User: An exposed phenylalanine in a loop is the most distinctive feature of this site. The target is a SgcJ/EcaC family oxidoreductase from Actinomycetes, and the binder is an 83-residue minibinder.

Target sequence: MTTTLSWGNASEILAAAGVPDNPEYYAHFSDPNVQAVLTIPLRVQKVWEANDAKGWADIFTEDGGALVEDRQLVGRAAIQAYMEEAFQRFPFKGSRVTGSTLFVNFITDDVALLVTNGGTLVGGQTELPPEQEVRNTWVIVRRAEGELSLFSHQSSPIKG

Starting binder sequence: MSRRARRRRRRRRLRRQFRIAVSYLEMLIEQGSDEAEEVYDEYLELYDRIRALLADDDDGDAATEELAALVDRLRDRIDRLQS

Computed backbone of the complex, before any changes:
Amino acid sequence: MTTTLSWGNASEILAAAGVPDNPEYYAHFSDPNVQAVLTIPLRVQKVWEANDAKGWADIFTEDGGALVEDRQLVGRAAIQAYMEEAFQRFPFKGSRVTGSTLFVNFITDDVALLVTNGGTLVGGQTELPPEQEVRNTWVIVRRAEGELSLFSHQSSPIKG
Amino acid sequence: MSRRARRRRRRRRLRRQFRIAVSYLEMLIEQGSDEAEEVYDEYLELYDRIRALLADDDDGDAATEELAALVDRLRDRIDRLQS
Repeated sequence: MTTTLSWGNASEILAAAGVPDNPEYYAHFSDPNVQAVLTIPLRVQKVWEANDAKGWADIFTEDGGALVEDRQLVGRAAIQAYMEEAFQRFPFKGSRVTGSTLFVNFITDDVALLVTNGGTLVGGQTELPPEQEVRNTWVIVRRAEGELSLFSHQSSPIKG
Repeated sequence: MSRRARRRRRRRRLRRQFRIAVSYLEMLIEQGSDEAEEVYDEYLELYDRIRALLADDDDGDAATEELAALVDRLRDRIDRLQS
């Protein structure tokens, strides 16, 4: 399913966010709107690598939600507060996140569903061990061209 | 979701957290960390207890709380390795 609206240009969105471009992550999708959606995981990678709880929370809508560990966090403030603590301890301290896109579907002109494989690289890891691999579901919303936010981020282990 | 289903989900997450912690220690040991080896040896009885609790899929709330506490102790110790 596609959208009739422009979600923006991926390299321009990343530049505006101060995130290095990574065409290898998105360029194999020909739809520029899909490429724009994929800037959200790249923005997340940047703030997570910095262990930046505020930056992570700011990617979400005010009322957005994230599943982290055993906690369903509801709202930007809850997301920030939890991650401020979590980034100071194992396994999130010093961690990075990685992943690859399985697909993007536009639910409406302004709402996208993104599914990825990926996970958290604990400090010092260079490859994601199978026990750390998760399937992520991302609900991403478009407020205006190039203004994209994360409404929901949910993770499930691939090997239960 | 039923109480049993919620408990089972929590126990699966604790299993994953335990595996991540042990895998990290094993990586550090392979990289030559004497401190990681000491932590691994120090906690051998804890690993056995965690494995026993994980092998019994549904021991109830008390067992799940014990499992969570033991996994937390291991993660806290590993956190000090990163300091």

Where does that phenylalanine sit, and what surrounds it?

Expert: It is the target's Phe90. Around it lie the target's Glu69, Asp70, Arg89 and Pro91, then a loop from Val122 to Gln125, and a polar patch at Glu131 and Gln132. The starting binder, our first template, reaches them with helix 1 and helix 3. Its Ala21, Tyr24, Arg75, Ile78 and Gln82 all touch Phe90. Both the structures and the binding outcomes discussed here are computer predictions, and nothing has been measured.

User: Take a double variant first: Y24Q in helix 1 with R75N in helix 3. Describe its predicted binding consequence.

Expert: Decline, and a large one is predicted. In the template, Tyr24 lies against the target's Phe90 and Val122, while Arg75 forms a salt bridge with Glu69 and also covers Phe90. The variant has no reliable predicted placement, so its new contacts can't be read. Gln24 is more polar and Asn75 carries no charge, which probably suits these neighbors less well, but the pair can't be separated. The template stays.

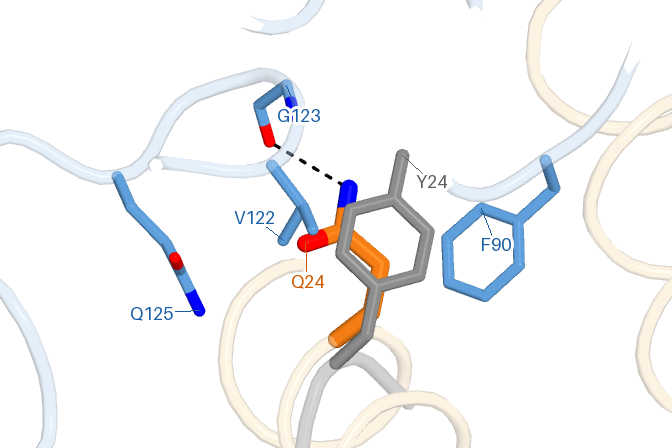
Close-up of Y24Q, with the old side chain in gray, the new one in orange, and the target's Phe90, Val122, Gly123 and Gln125 in blue. Each close-up shows one of several predicted models, with close polar atoms joined by dashes; the discussion ignores those that don't recur across predictions.

User: What's the predicted binding verdict on I20D with M27L, both in helix 1?

Expert: Unfavorable: much weaker binding is predicted. Ile20 rests against the target's Gln132, and Met27 against Gly124 and Gln125. Again the variant's pose is too uncertain to show what replaces those contacts. A likely factor is the negative charge of Asp20, which takes the place of a greasy side chain. M27L is a milder swap, but its share is unknown. The template is unchanged.

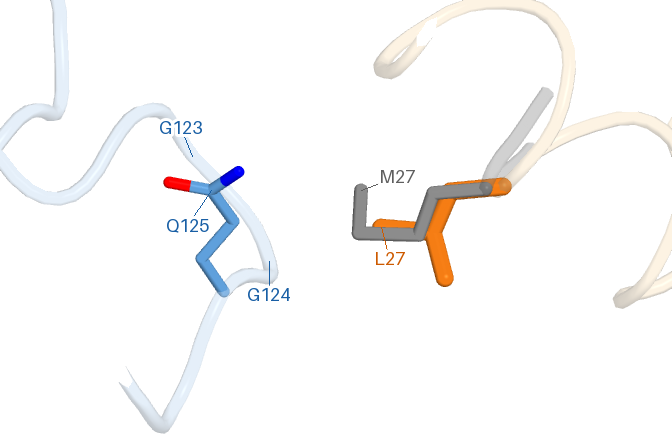
Close-up of M27L, showing the target's Gly123, Gly124 and Gln125.

User: Now Y24I alone. Relative to the template, would it be expected to raise or lower binding?

Expert: Lower it, most likely, and by a lot. Tyr24 covers the target's Phe90 and Val122. Isoleucine is also hydrophobic, but it lacks the aromatic ring and has a different shape. The prediction gives no dependable pose for Ile24, so the contacts don't explain the size of the drop. The mutation isn't carried forward.

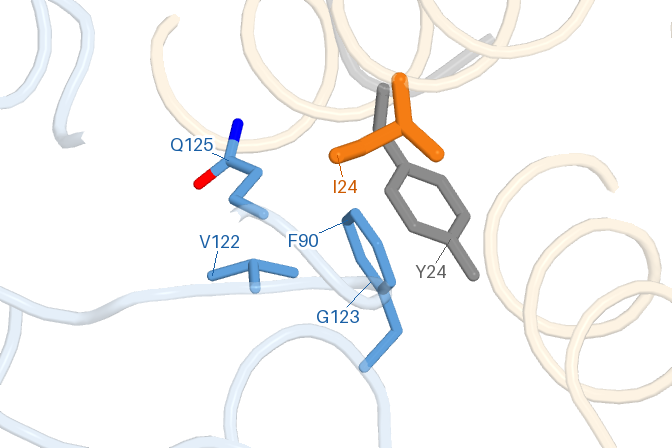
Close-up of Y24I, showing the target's Phe90, Val122, Gly123 and Gln125.

User: D59T is in a loop of the binder. What is its expected consequence?

Expert: None, according to the prediction. Asp59 has no lasting contact with the target, and neither does Thr59. The mutation removes a negative charge, but away from the interface that seems to matter little. The template keeps Asp59.

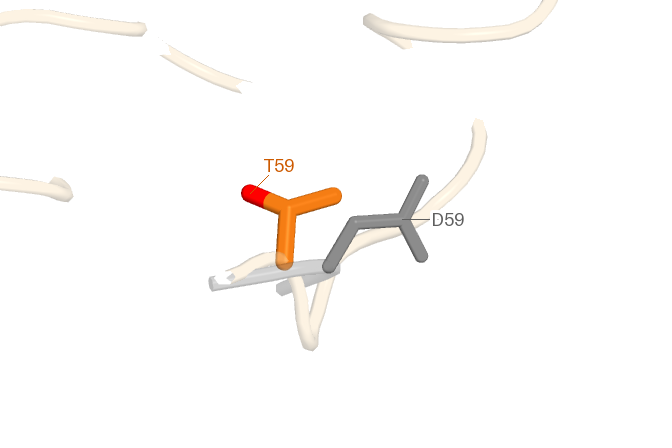
Close-up of D59T, with no target residue near enough to be drawn.

User: Next come R13I and S23N together, both in helix 1. What's the verdict?

Expert: Favorable: stronger binding is predicted, so both mutations enter the template. Arg13 makes a salt bridge with the target's Asp70 and lies against it; Ile13 keeps only the touch. Ser23 hydrogen-bonds to Glu131, whereas Asn23 sits lightly near Pro129, Glu131 and Gln132. On paper the polar contacts shrink, so the contacts don't explain the gain. Nor can it be credited to either mutation alone.

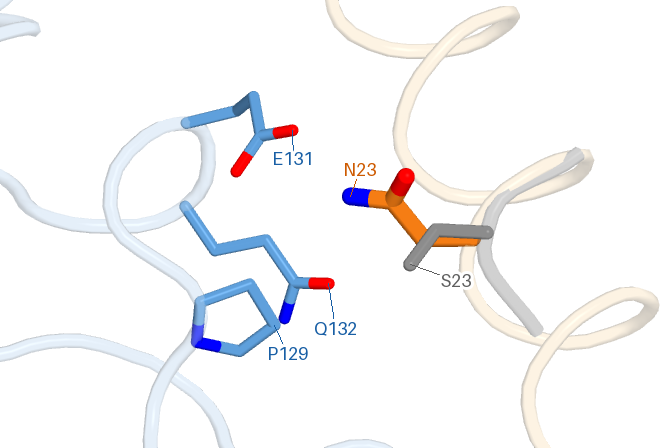
Close-up of S23N, showing the target's Pro129, Glu131 and Gln132.

User: With Ile13 and Asn23 in place, would A21L in helix 1 be expected to raise or lower binding?

Expert: Lower it, most likely. Ala21 already touches the target's Phe90, and Leu21 does too. The differences appear around it: Arg75 loses its salt bridge with Glu69, Asp79 leaves Arg89, and Gln82 trades its contact with Phe90 for a hydrogen bond to the backbone of Lys93. Ile20 now reaches Phe90 as well. The larger leucine may be crowding its neighbors there. Ala21 stays in the template.

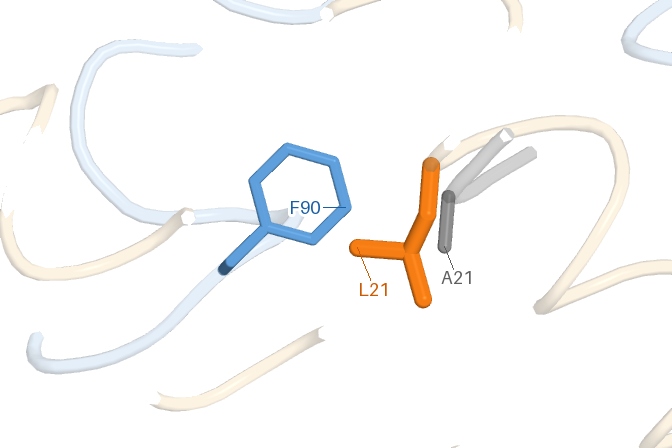
Close-up of A21L, showing the target's Phe90.

User: Q17L, also in helix 1: what is the predicted effect?

Expert: None; binding is predicted to stay about the same. Gln17 hydrogen-bonds to the target's Glu69. Leu17 gives that up and lies against Phe90 and Pro91 instead. Losing a polar contact and gaining a hydrophobic one may roughly cancel. Two other contacts appear, Ile20 with Phe90 and Asn23 with Gln132, without a predicted benefit. The template keeps Gln17.

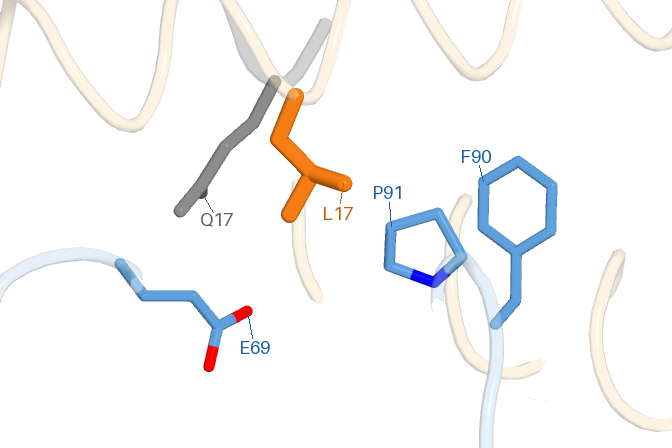
Close-up of Q17L, showing the target's Glu69, Phe90 and Pro91.

User: What's the verdict on a triple variant, I20V and Y24V in helix 1 plus T64V in helix 3?

Expert: Favorable: stronger binding is predicted, and all three mutations join the template. Val20 keeps the contact with the target's Gln132. Val24 still meets Phe90 and Val122, and now Gly123 and Gln125 too. Position 64 touches nothing on the target before or after. Elsewhere, Asn23 gains a hydrogen bond to Gln132, and Gln82 gains one to the backbone of Gly123, while Ala21 and Gln82 move off Phe90. The compact valines may let the helix sit better, though no single mutation can take the credit.

User: But Y24I was predicted to do badly. Isn't valine much the same?

Expert: It is similar chemistry, but smaller. Y24I was also tried alone and on an earlier template, so the two predictions aren't a clean comparison. They do warn against treating all aliphatic side chains as interchangeable here.

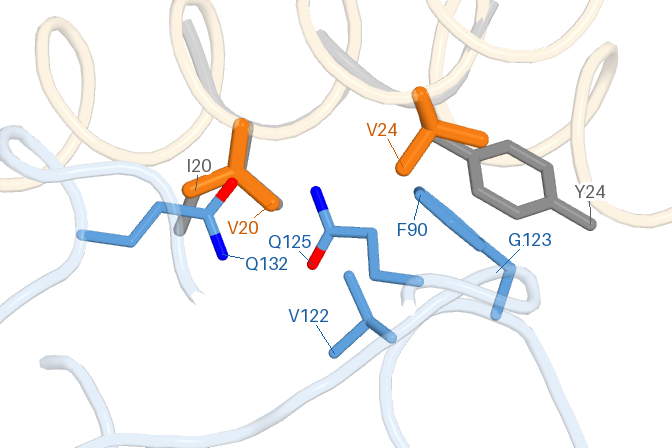
Close-up of Y24V and I20V, showing the target's Phe90, Val122, Gly123, Gln125 and Gln132.

User: Now R16H and Q17Y in helix 1 with I78Y in helix 3. Would that variant be expected to raise or lower binding?

Expert: Lower it, most likely, and by a wide margin. In the template, Arg16 hydrogen-bonds to the backbone of the target's Glu131 and Gln132 and lies against Pro157. Gln17 hydrogen-bonds to Glu69, and Ile78 covers Phe90. The variant's pose isn't trustworthy, so the replacements can't be judged contact by contact. Three side chains change size or polarity at once, which probably disturbs the fit, but the blame can't be divided. The template stands.

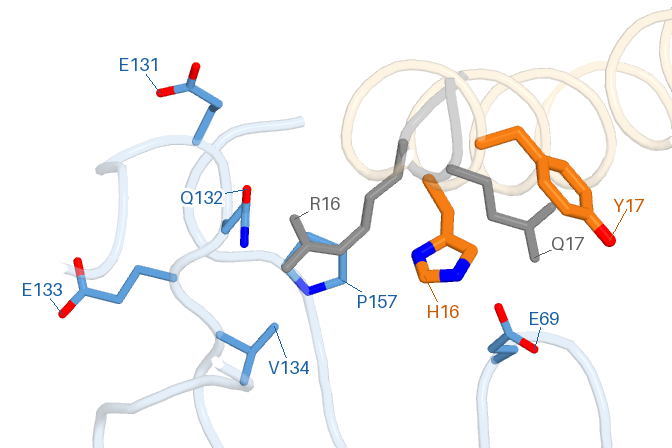
Close-up of R16H and Q17Y, with the variant laid onto the earlier design's pose and the target's Glu69, Glu131, Gln132, Glu133, Val134 and Pro157 drawn.

User: Position 78 again, this time alone: I78F. What is the predicted consequence?

Expert: Decline, predicted to be large. Phe78 still lies against the target's Phe90, just as Ile78 does. But Val24 loses Phe90, Arg75 loses its salt bridge with Glu69, and Arg16 loses its hydrogen bond to the backbone of Gln132. Val20 gains Val122 and Ala21 gains Phe90. The bulkier ring may be shifting the helices. Ile78 remains.

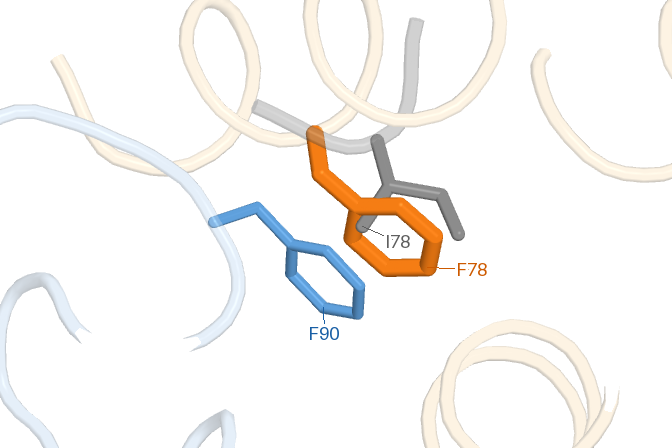
Close-up of I78F, showing the target's Phe90.

User: And the verdict on R12M and A21L in helix 1 with R75H in helix 3?

Expert: Unfavorable: much weaker binding is predicted. Arg12 has no steady partner, and Met12 only grazes the target's Asp70. Leu21 lies more firmly on Phe90 than Ala21 does. His75 keeps Phe90 but loses Pro91 and the salt bridge with Glu69. Val24 and Ile78 also come away from Phe90, even as Gln17 and Val20 move onto it. Losing the arginine's charge and reach may contribute, but the three mutations aren't separated. None is kept.

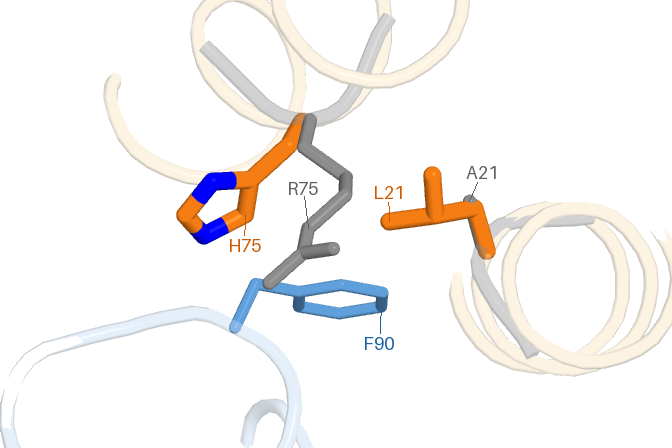
Close-up of R75H and A21L, with the old binder laid onto the new pose and the target's Phe90 drawn.

User: What about a smaller side chain in helix 3, I78V? Is it expected to raise binding or reduce it?

Expert: Reduce it, most likely, and strongly. Val78 still touches the target's Phe90, and Val20 and Ala21 join it there. In exchange, Val24 loses Gly123, Arg75 loses Pro91 and Asp79 loses Arg89. Valine is only slightly smaller than isoleucine, so size may matter closely here, but the contacts don't fully explain so large a drop. The template keeps Ile78.

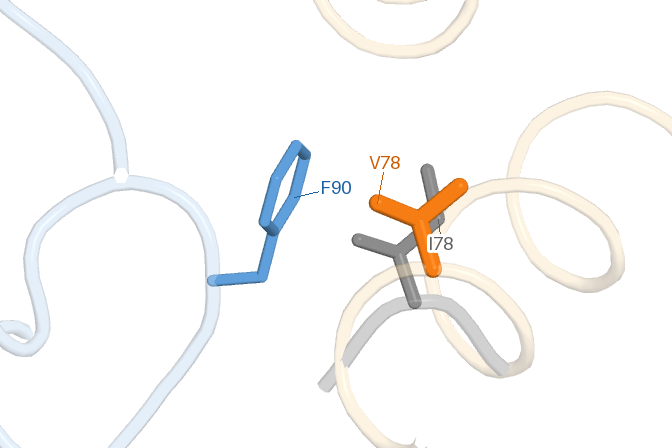
Close-up of I78V, showing the target's Phe90.

User: M27E in helix 1 with R75K in helix 3: what is predicted?

Expert: Decline, and a large one. Met27 lies against the target's Gly124 and Gln125, while Glu27 hardly meets them. Lys75 keeps the salt bridge with Glu69 and the contact with Phe90, but loses Pro91 and comes near the like-charged Arg89. A charged Glu27 is probably a poorer cover for that loop than methionine, though the two mutations can't be told apart. Neither is carried forward.

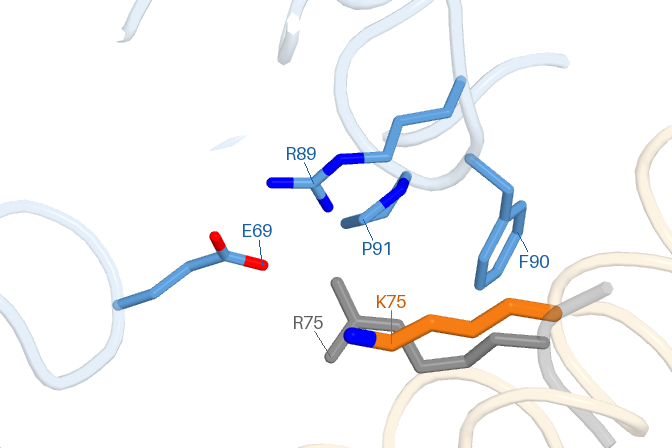
Close-up of R75K, showing the target's Glu69, Arg89, Phe90 and Pro91.

User: What's the verdict on Q17M in helix 1, D34E in helix 2 and R75Y in helix 3?

Expert: Unfavorable: weaker binding is predicted. Met17 loses the hydrogen bond to the target's Glu69 and finds no steady replacement. Position 34 is away from the target in both versions. Tyr75 still covers Phe90 and Pro91 but loses the salt bridge with Glu69. Arg19 gains one with Glu131, which evidently doesn't compensate. Less polar pairing at Glu69 may be the cost, but no one mutation is isolated. The template is unchanged.

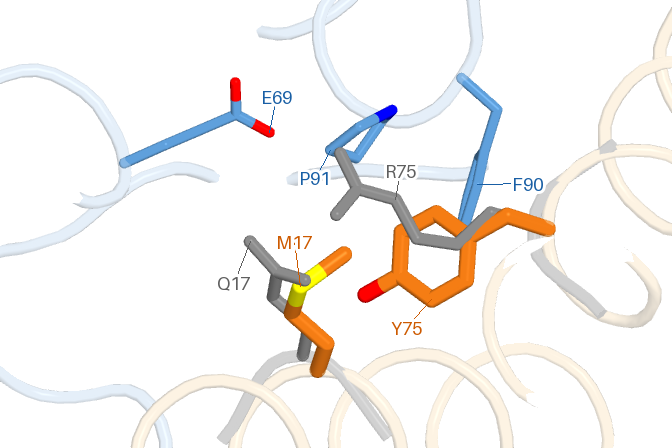
Close-up of R75Y and Q17M, showing the target's Glu69, Phe90 and Pro91.

User: And E66K in helix 3, relative to the template?

Expert: It is predicted to raise binding, so Lys66 enters the template. Neither Glu66 nor Lys66 has a steady contact with the target, and Arg16 even loses its hydrogen bond to the backbone of Gln132. The mutation reverses a charge, but the contacts don't explain the gain.

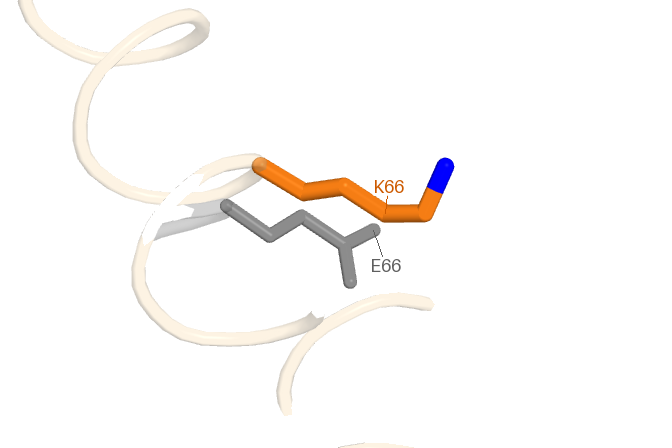
Close-up of E66K, with no target residue near enough to be drawn.

User: Which design is predicted to be best overall, then?

Expert: The E66K variant. It carries R13I, I20V, S23N, Y24V, T64V and E66K, and is predicted to bind far better than the start.

Best binder sequence: MSRRARRRRRRRILRRQFRVAVNVLEMLIEQGSDEAEEVYDEYLELYDRIRALLADDDDGDAAVEKLAALVDRLRDRIDRLQS

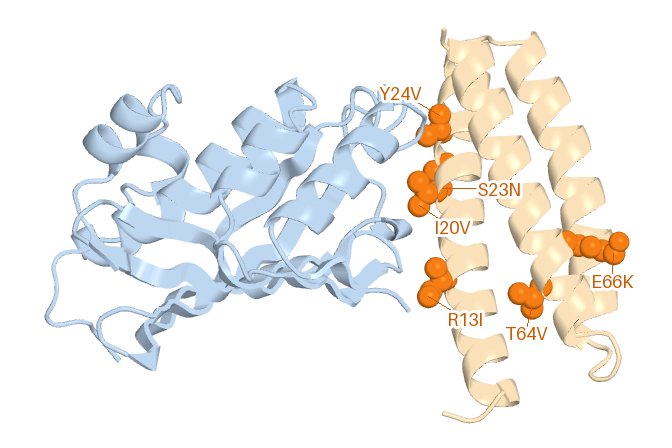
The whole final complex, with the target in pale blue, the binder in pale orange, and the side chains that differ from the start as orange spheres.

User: So what does this target want from a binder?

Expert: The predictions favor a close hydrophobic fit around the target's Phe90, framed by polar contacts. Isoleucine is favored at binder position 78: phenylalanine and valine are each predicted to cost a lot when tried alone. Small Ala21 is favored over leucine. At positions 20 and 24, valines are favored as part of a winning trio, while Ile24 was predicted to do badly on an earlier template.

At position 75, arginine pairs with the target's Glu69 and covers Phe90 and Pro91. Asparagine, histidine, lysine and tyrosine all appeared in losing variants, though never alone. Arg16, which reaches the backbone at Glu131, and Met27, which covers Gly124 and Gln125, also look worth keeping, with the same caution. Position 17 seems to accept either glutamine or leucine, predicted to be about equal; tyrosine and methionine appeared there only in losing combinations.

The things to avoid are a changed size at 78, extra bulk at 21 and, more tentatively, a negative charge at 20 or 27. Contact counting has limits too: Ile13 with Asn23, and Lys66, are favored by the predictions for reasons the contacts don't show.